# A minibinder for an Acidobacteriota DUF5666 protein

The target was a DUF5666 domain-containing protein from Acidobacteriota.

Target sequence: MKKFTGIMLLLALAAAIASAGDSEKSNSQTQTINGYLVDVACARENSTHPEPGFAAKHSKNCLQMAECAQTGYAILTDENKIIKLDKQSNETAKSVIASSDKKDNFKVTATGVLNGDTFSAQSLKLQ

Starting binder: GDFEELLRAAPNEELRREIRLAREEYGSPRFREAFDRLLRLARQQGQEELARQALRSFRRLAA

Backbone model:
Amino acid sequence: MKKFTGIMLLLALAAAIASAGDSEKSNSQTQTINGYLVDVACARENSTHPEPGFAAKHSKNCLQMAECAQTGYAILTDENKIIKLDKQSNETAKSVIASSDKKDNFKVTATGVLNGDTFSAQSLKLQ
Amino acid sequence: GDFEELLRAAPNEELRREIRLAREEYGSPRFREAFDRLLRLARQQGQEELARQALRSFRRLAA
């Protein structure tokens, strides 16, 4: 007689390991973050090769360069954390950048929800 | 300066040509597009360090 026992035990092990309680934490509370608007590529490069005044000097020209913009945007906080924007918030950021006459110093206040490491901005405004 | 450093770092003539083209657009409305093309070419060739160096140079030159 062969058996079902081995299959049932494997499913039980998988179910115990796959306990859905490990879903990524979602912060459903609205948060306000402050920092500089940067593209993801340049922000990550600056993490490994820091330059003085990187965030404040990150220009409109850099933010609008296609090879930079295609990586998405992030807010580089005063604590040097890189908080990526979600897809919809990237479109908001593009509008904020395009409508501004600033050459650099794109310091913003964003209000929204942090979902894992990605921020969904309900509001994104230049300071 | 920055263009001379990029030219010294470029591993082949195709990249040097694109650096020279970008230099010729310095100060013009096409400068961003020219640098964008240089970055794209460097990345397509797998020249990631040159691409990072070019991006740093663009940040300084376009400030």

All structures here were modeled, and every binding outcome is a prediction drawn from those models, with nothing measured.

## Helix 4 and the target's A41–E51 stretch

The first candidate carried R52->G in binder helix 4, where the arginine had formed a salt bridge with target E45. Predicted binding was greatly improved, and this design became the baseline for further mutations. Glycine only grazed E45, so the contacts did not explain the gain.

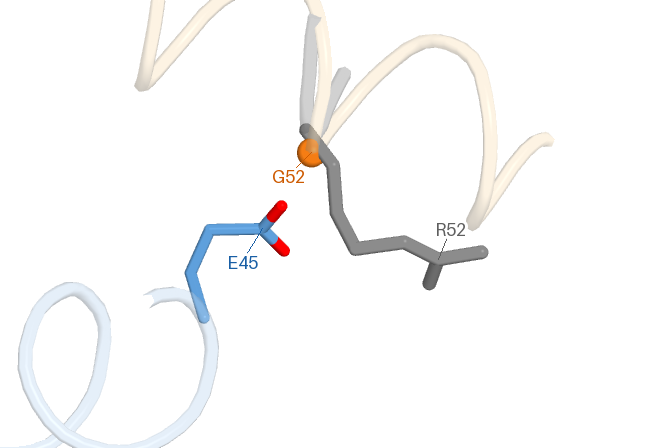
R52->G beside target E45, with the old side chain gray, the new one orange and target residues blue. The close-ups each come from a single predicted structure, whose polar contacts are dashed; the text counts only contacts that most of the models share.

The next candidate paired L55->F with R60->Q. Binder L55 had rested against target A41 and C42, while R60 had formed a salt bridge with target E51. Computed binding went down sharply, and the baseline was kept. The model could not place this binder reliably; crowding by the ring, the lost charge or both may have been responsible.

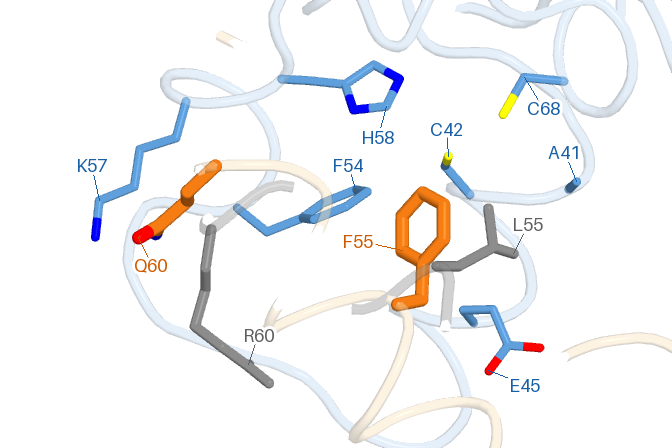
L55->F and R60->Q, with target residues including A41, C42 and E45.

## Helix 3 and the target's M65–E67 stretch

In binder helix 3, D36->T replaced an aspartate that lay against target M65, A66 and E67 and hydrogen-bonded to the backbone of the latter two. The candidate came out far behind in the prediction. Threonine hardly reached these residues, suggesting that the backbone bonds had outweighed any repulsion between the aspartate and E67.

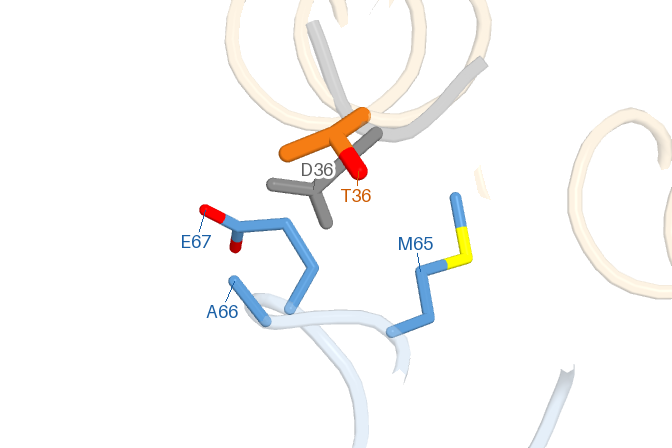
D36->T beside target M65, A66 and E67.

One turn along, R40->H altered a salt-bridge partner of target E67. Predicted binding was essentially unchanged, and arginine stayed. Histidine still touched E67 and hydrogen-bonded to it, which probably made up for the lost bridge.

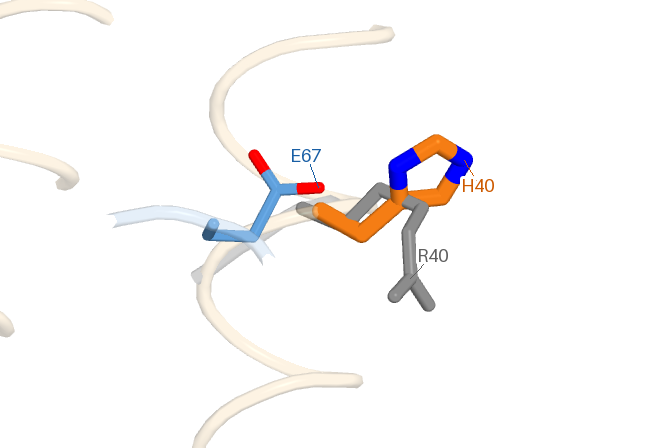
R40->H beside target E67.

L39->I reshaped a binder side chain that sat against target M65 and E67. The mutation was predicted to boost binding and joined the baseline. Isoleucine kept both partners; elsewhere, binder R59 gained a hydrogen bond to target H58, and binder A62 lost one to target N61. Branching nearer the backbone may have given a snugger fit.

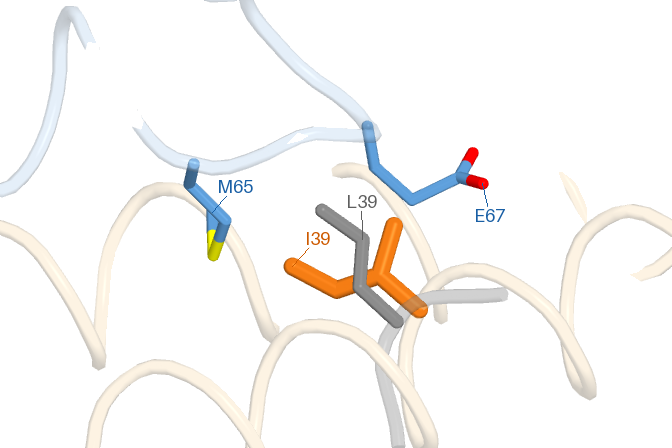
L39->I with target M65 and E67.

## Helices 3 and 4 around target E45 and M65

G52->R put arginine back in place of the glycine that skimmed target E45. Computed binding fell steeply, so glycine remained. This time arginine scarcely met E45, and binder R59 lost its bond to target H58. Both comparisons favored glycine, perhaps because it let the helix settle differently.

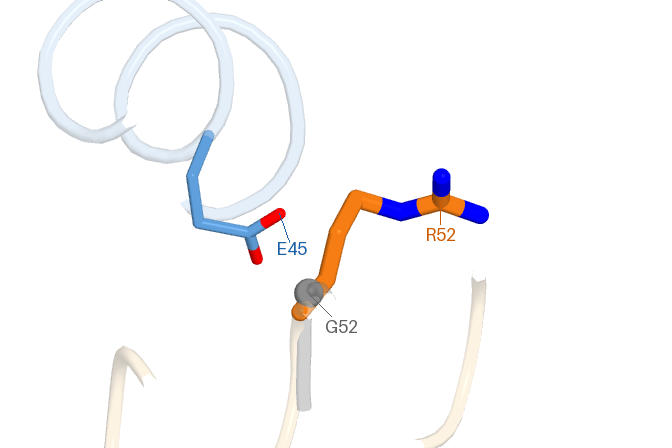
G52->R beside target E45.

F35->K and R43->M came together in helix 3. Binder F35 had only brushed target M65, whereas R43 had held target E67 through a salt bridge and a backbone hydrogen bond. Predicted binding was greatly reduced. No dependable bound arrangement emerged, and the cost could have come from releasing E67, putting a charge in place of a hydrophobic ring, or both.

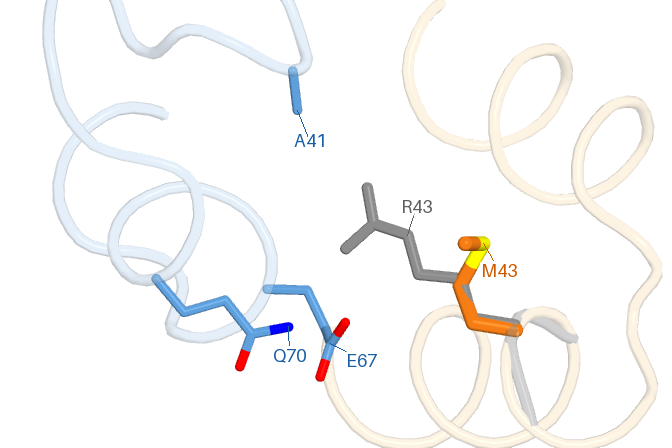
R43->M laid onto the baseline's pose, with target A41, E67 and Q70.

D36->P again replaced the binder aspartate that bonded to the backbone of target A66 and E67. It was predicted to diminish binding severely. Proline touched only target M65, and binder R43 lost its salt bridge to E67. Like threonine, proline did not reproduce the backbone bonds, and it may also have distorted the helix.

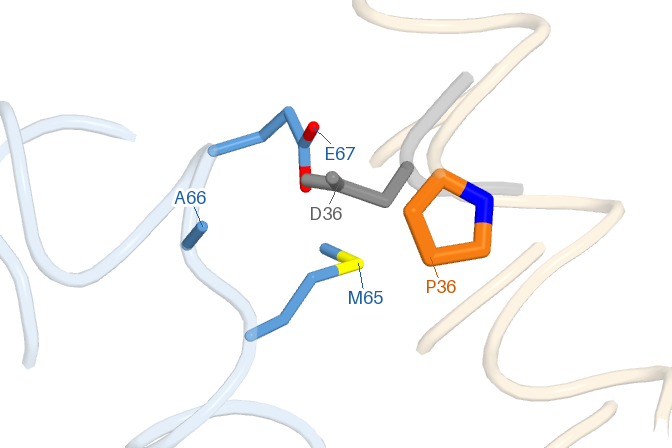
D36->P with target M65, A66 and E67.

In helix 4, F58->L removed a ring that spanned target N61, C62 and M65. This candidate finished far behind the baseline in the prediction. Leucine reached only M65, and binder R32 lost contacts with target N61, Q64 and M65. The broad ring probably both covered this patch and helped keep R32 in position.

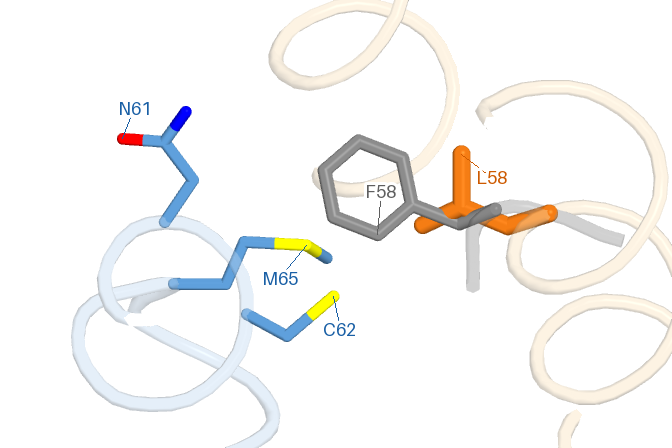
F58->L beside target N61, C62 and M65.

L55->M exchanged the binder leucine lying against target A41 and C42 for a longer, unbranched side chain. Computed binding went down. Methionine leaned on target E45 instead, suggesting that shape mattered here as well as hydrophobicity.

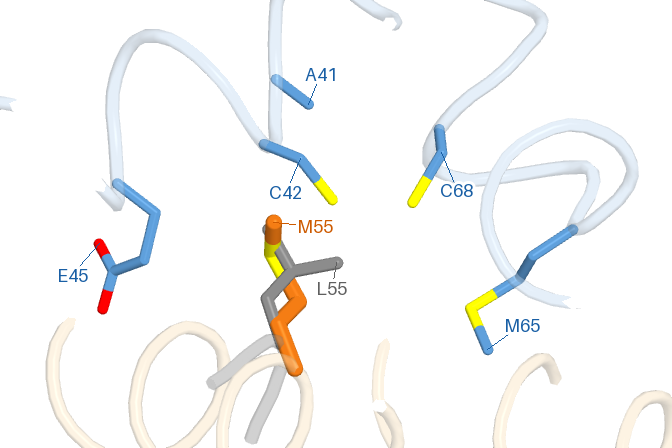
L55->M with target residues including A41, C42 and E45.

## The target's glutamates and the N61–M65 patch

R43->D reversed the charge of a binder arginine that engaged both the side chain and the backbone of target E67. Predicted binding was much reduced. The model gave no trustworthy placement, but a short acidic side chain would be expected to lose those interactions and repel E67.

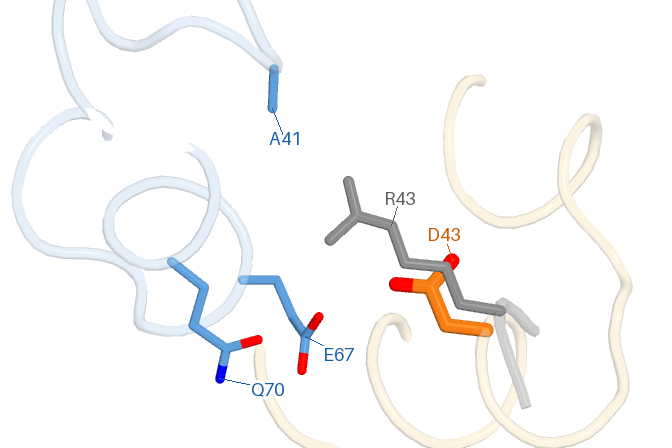
R43->D with target A41, E67 and Q70.

Another candidate combined R56->Q and R60->E. Binder R56 had made a salt bridge with target E45 and a hydrogen bond with target H49, while R60 had paired with target E51. Together they were predicted to diminish binding greatly. Q56 hydrogen-bonded to E51, and E60 brought a negative charge close to it. Lost bridges and added repulsion were plausible causes, though neither mutation was tested alone.

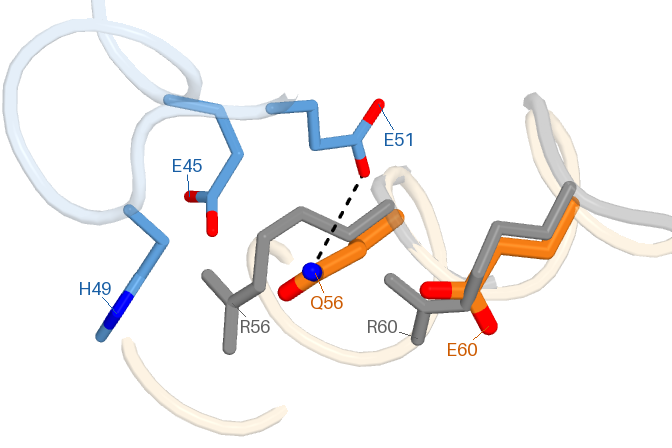
R56->Q and R60->E with target E45, H49 and E51.

R40->E placed an acid where the binder's arginine had paired with target E67. Computed binding dropped a long way. The two glutamates now sat close together. Since histidine had been tolerated, this position seemed to need a compatible partner for E67, though not necessarily a positive charge.

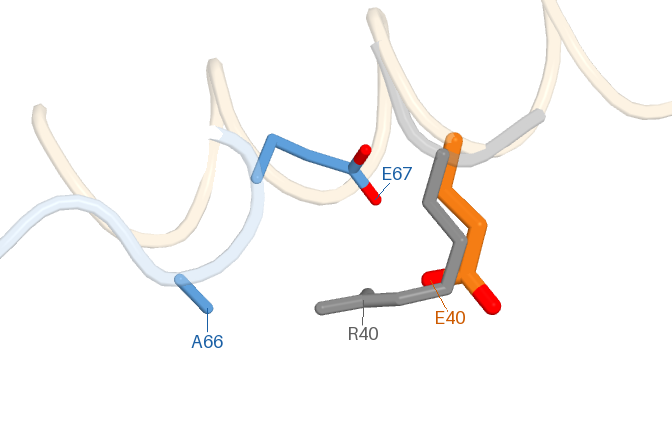
R40->E beside target A66 and E67.

F58->I put a branched aliphatic residue in place of the ring covering target N61, C62 and M65. It came out behind in the prediction. Like leucine, isoleucine retained only M65, and binder R32 again lost its hydrogen bond to N61. Both substitutes were apparently too small to span the patch.

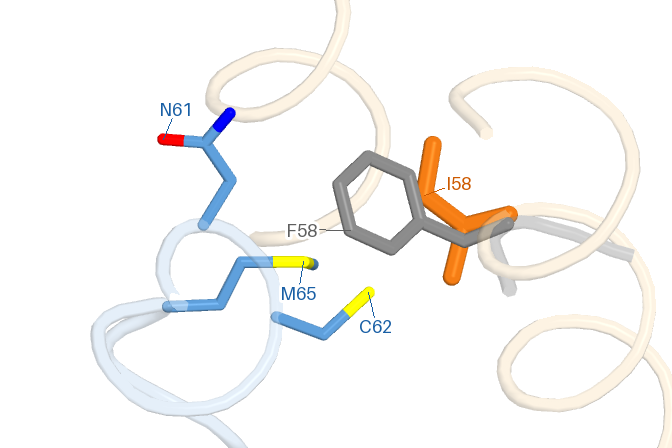
F58->I with target N61, C62 and M65.

## Across binder helices 2, 3 and 4

I19->V in helix 2 was combined with R59->W in helix 4. Binder I19 had no lasting target contact; R59 had touched target C42, F54 and C62, formed a salt bridge with E51, and hydrogen-bonded to H58 and the F54 backbone. Predicted binding was improved, and both mutations entered the baseline. V19 stayed off the interface, while W59 spread over target C42, E45, N46, E51 and F54. Packing by the large indole ring was the likelier cause, but no candidate separated the two changes.

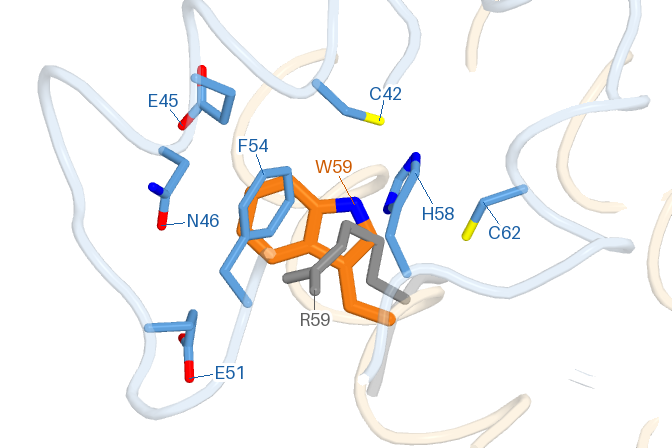
R59->W with target residues including C42, E45, N46, E51 and F54.

R32->K changed a helix 3 arginine that lay along target N61, Q64 and M65 and hydrogen-bonded to N61. Computed binding held about level, and arginine was retained. Lysine still touched N61 and M65, so the hydrogen bond and the Q64 contact appeared dispensable.

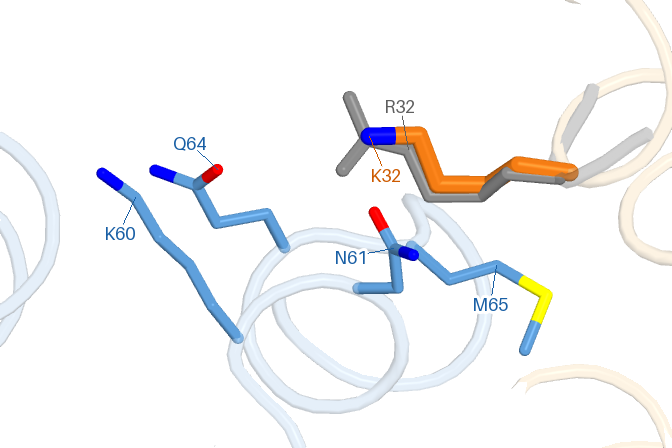
R32->K with target K60, N61, Q64 and M65.

F35->Y and I39->E altered neighboring turns of helix 3. Binder F35 had made glancing contact with target M65, and I39 had nestled against target M65 and E67. The pair came out far behind in the prediction, with an uncertain bound position. An acid beside hydrophobic M65 and acidic E67 was a likely liability, though tyrosine could also have contributed.

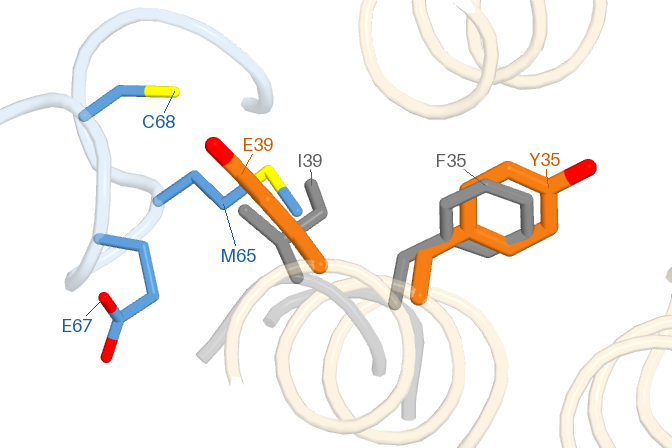
F35->Y and I39->E with target M65, E67 and C68.

E24->R reversed a charge in binder helix 2, at a position with no consistent target contact. Predicted binding was effectively unchanged, and the mutation was not kept. Arginine found no steady partner either, probably because it lay too far from the target's glutamates.

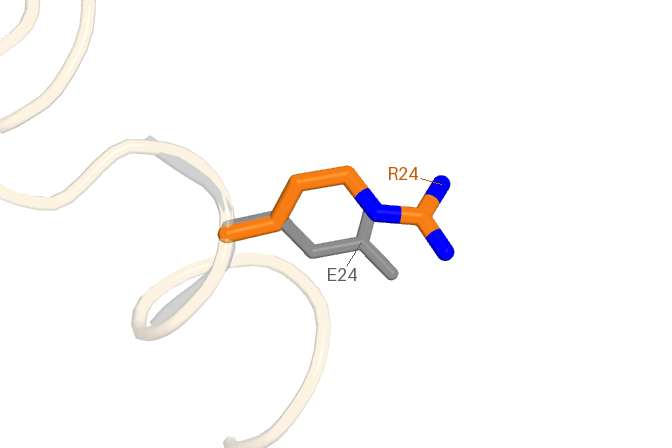
E24->R, with no target residue near enough to be drawn.

## The interface as a whole

The best design carried I19->V, L39->I, R52->G and R59->W. It came out far ahead of the starting binder in the prediction, with a confidently modeled interface.

Final binder: GDFEELLRAAPNEELRREVRLAREEYGSPRFREAFDRLIRLARQQGQEELAGQALRSFWRLAA

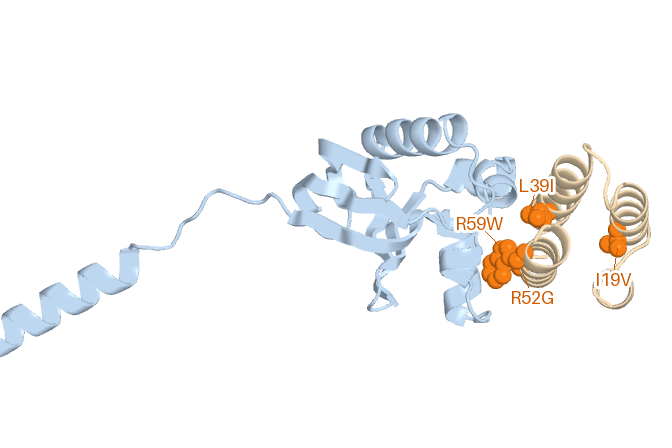
The final complex, with the target pale blue, the binder pale orange and side chains that differ from the start as orange spheres.

The predictions favored well-fitted hydrophobic side chains on binder helices 3 and 4: isoleucine at 39 against target M65 and E67, leucine at 55 against target A41 and C42, and phenylalanine at 58 across target N61, C62 and M65. Tryptophan at 59, against target F54 and its neighbors, was favored in combination with valine at 19. At binder position 52, glycine was strongly preferred to arginine.

Among polar residues, the predictions favored aspartate at 36 for the backbone of target A66 and E67, with arginine at 43 and arginine or histidine at 40 facing E67. Binder arginines at 56 and 60, changed only in paired mutations, complemented target E45 and E51, and either arginine or lysine served at 32. The changes to avoid were new acids facing the target's glutamates, threonine or proline at 36, methionine at 55, and smaller aliphatic side chains at 58.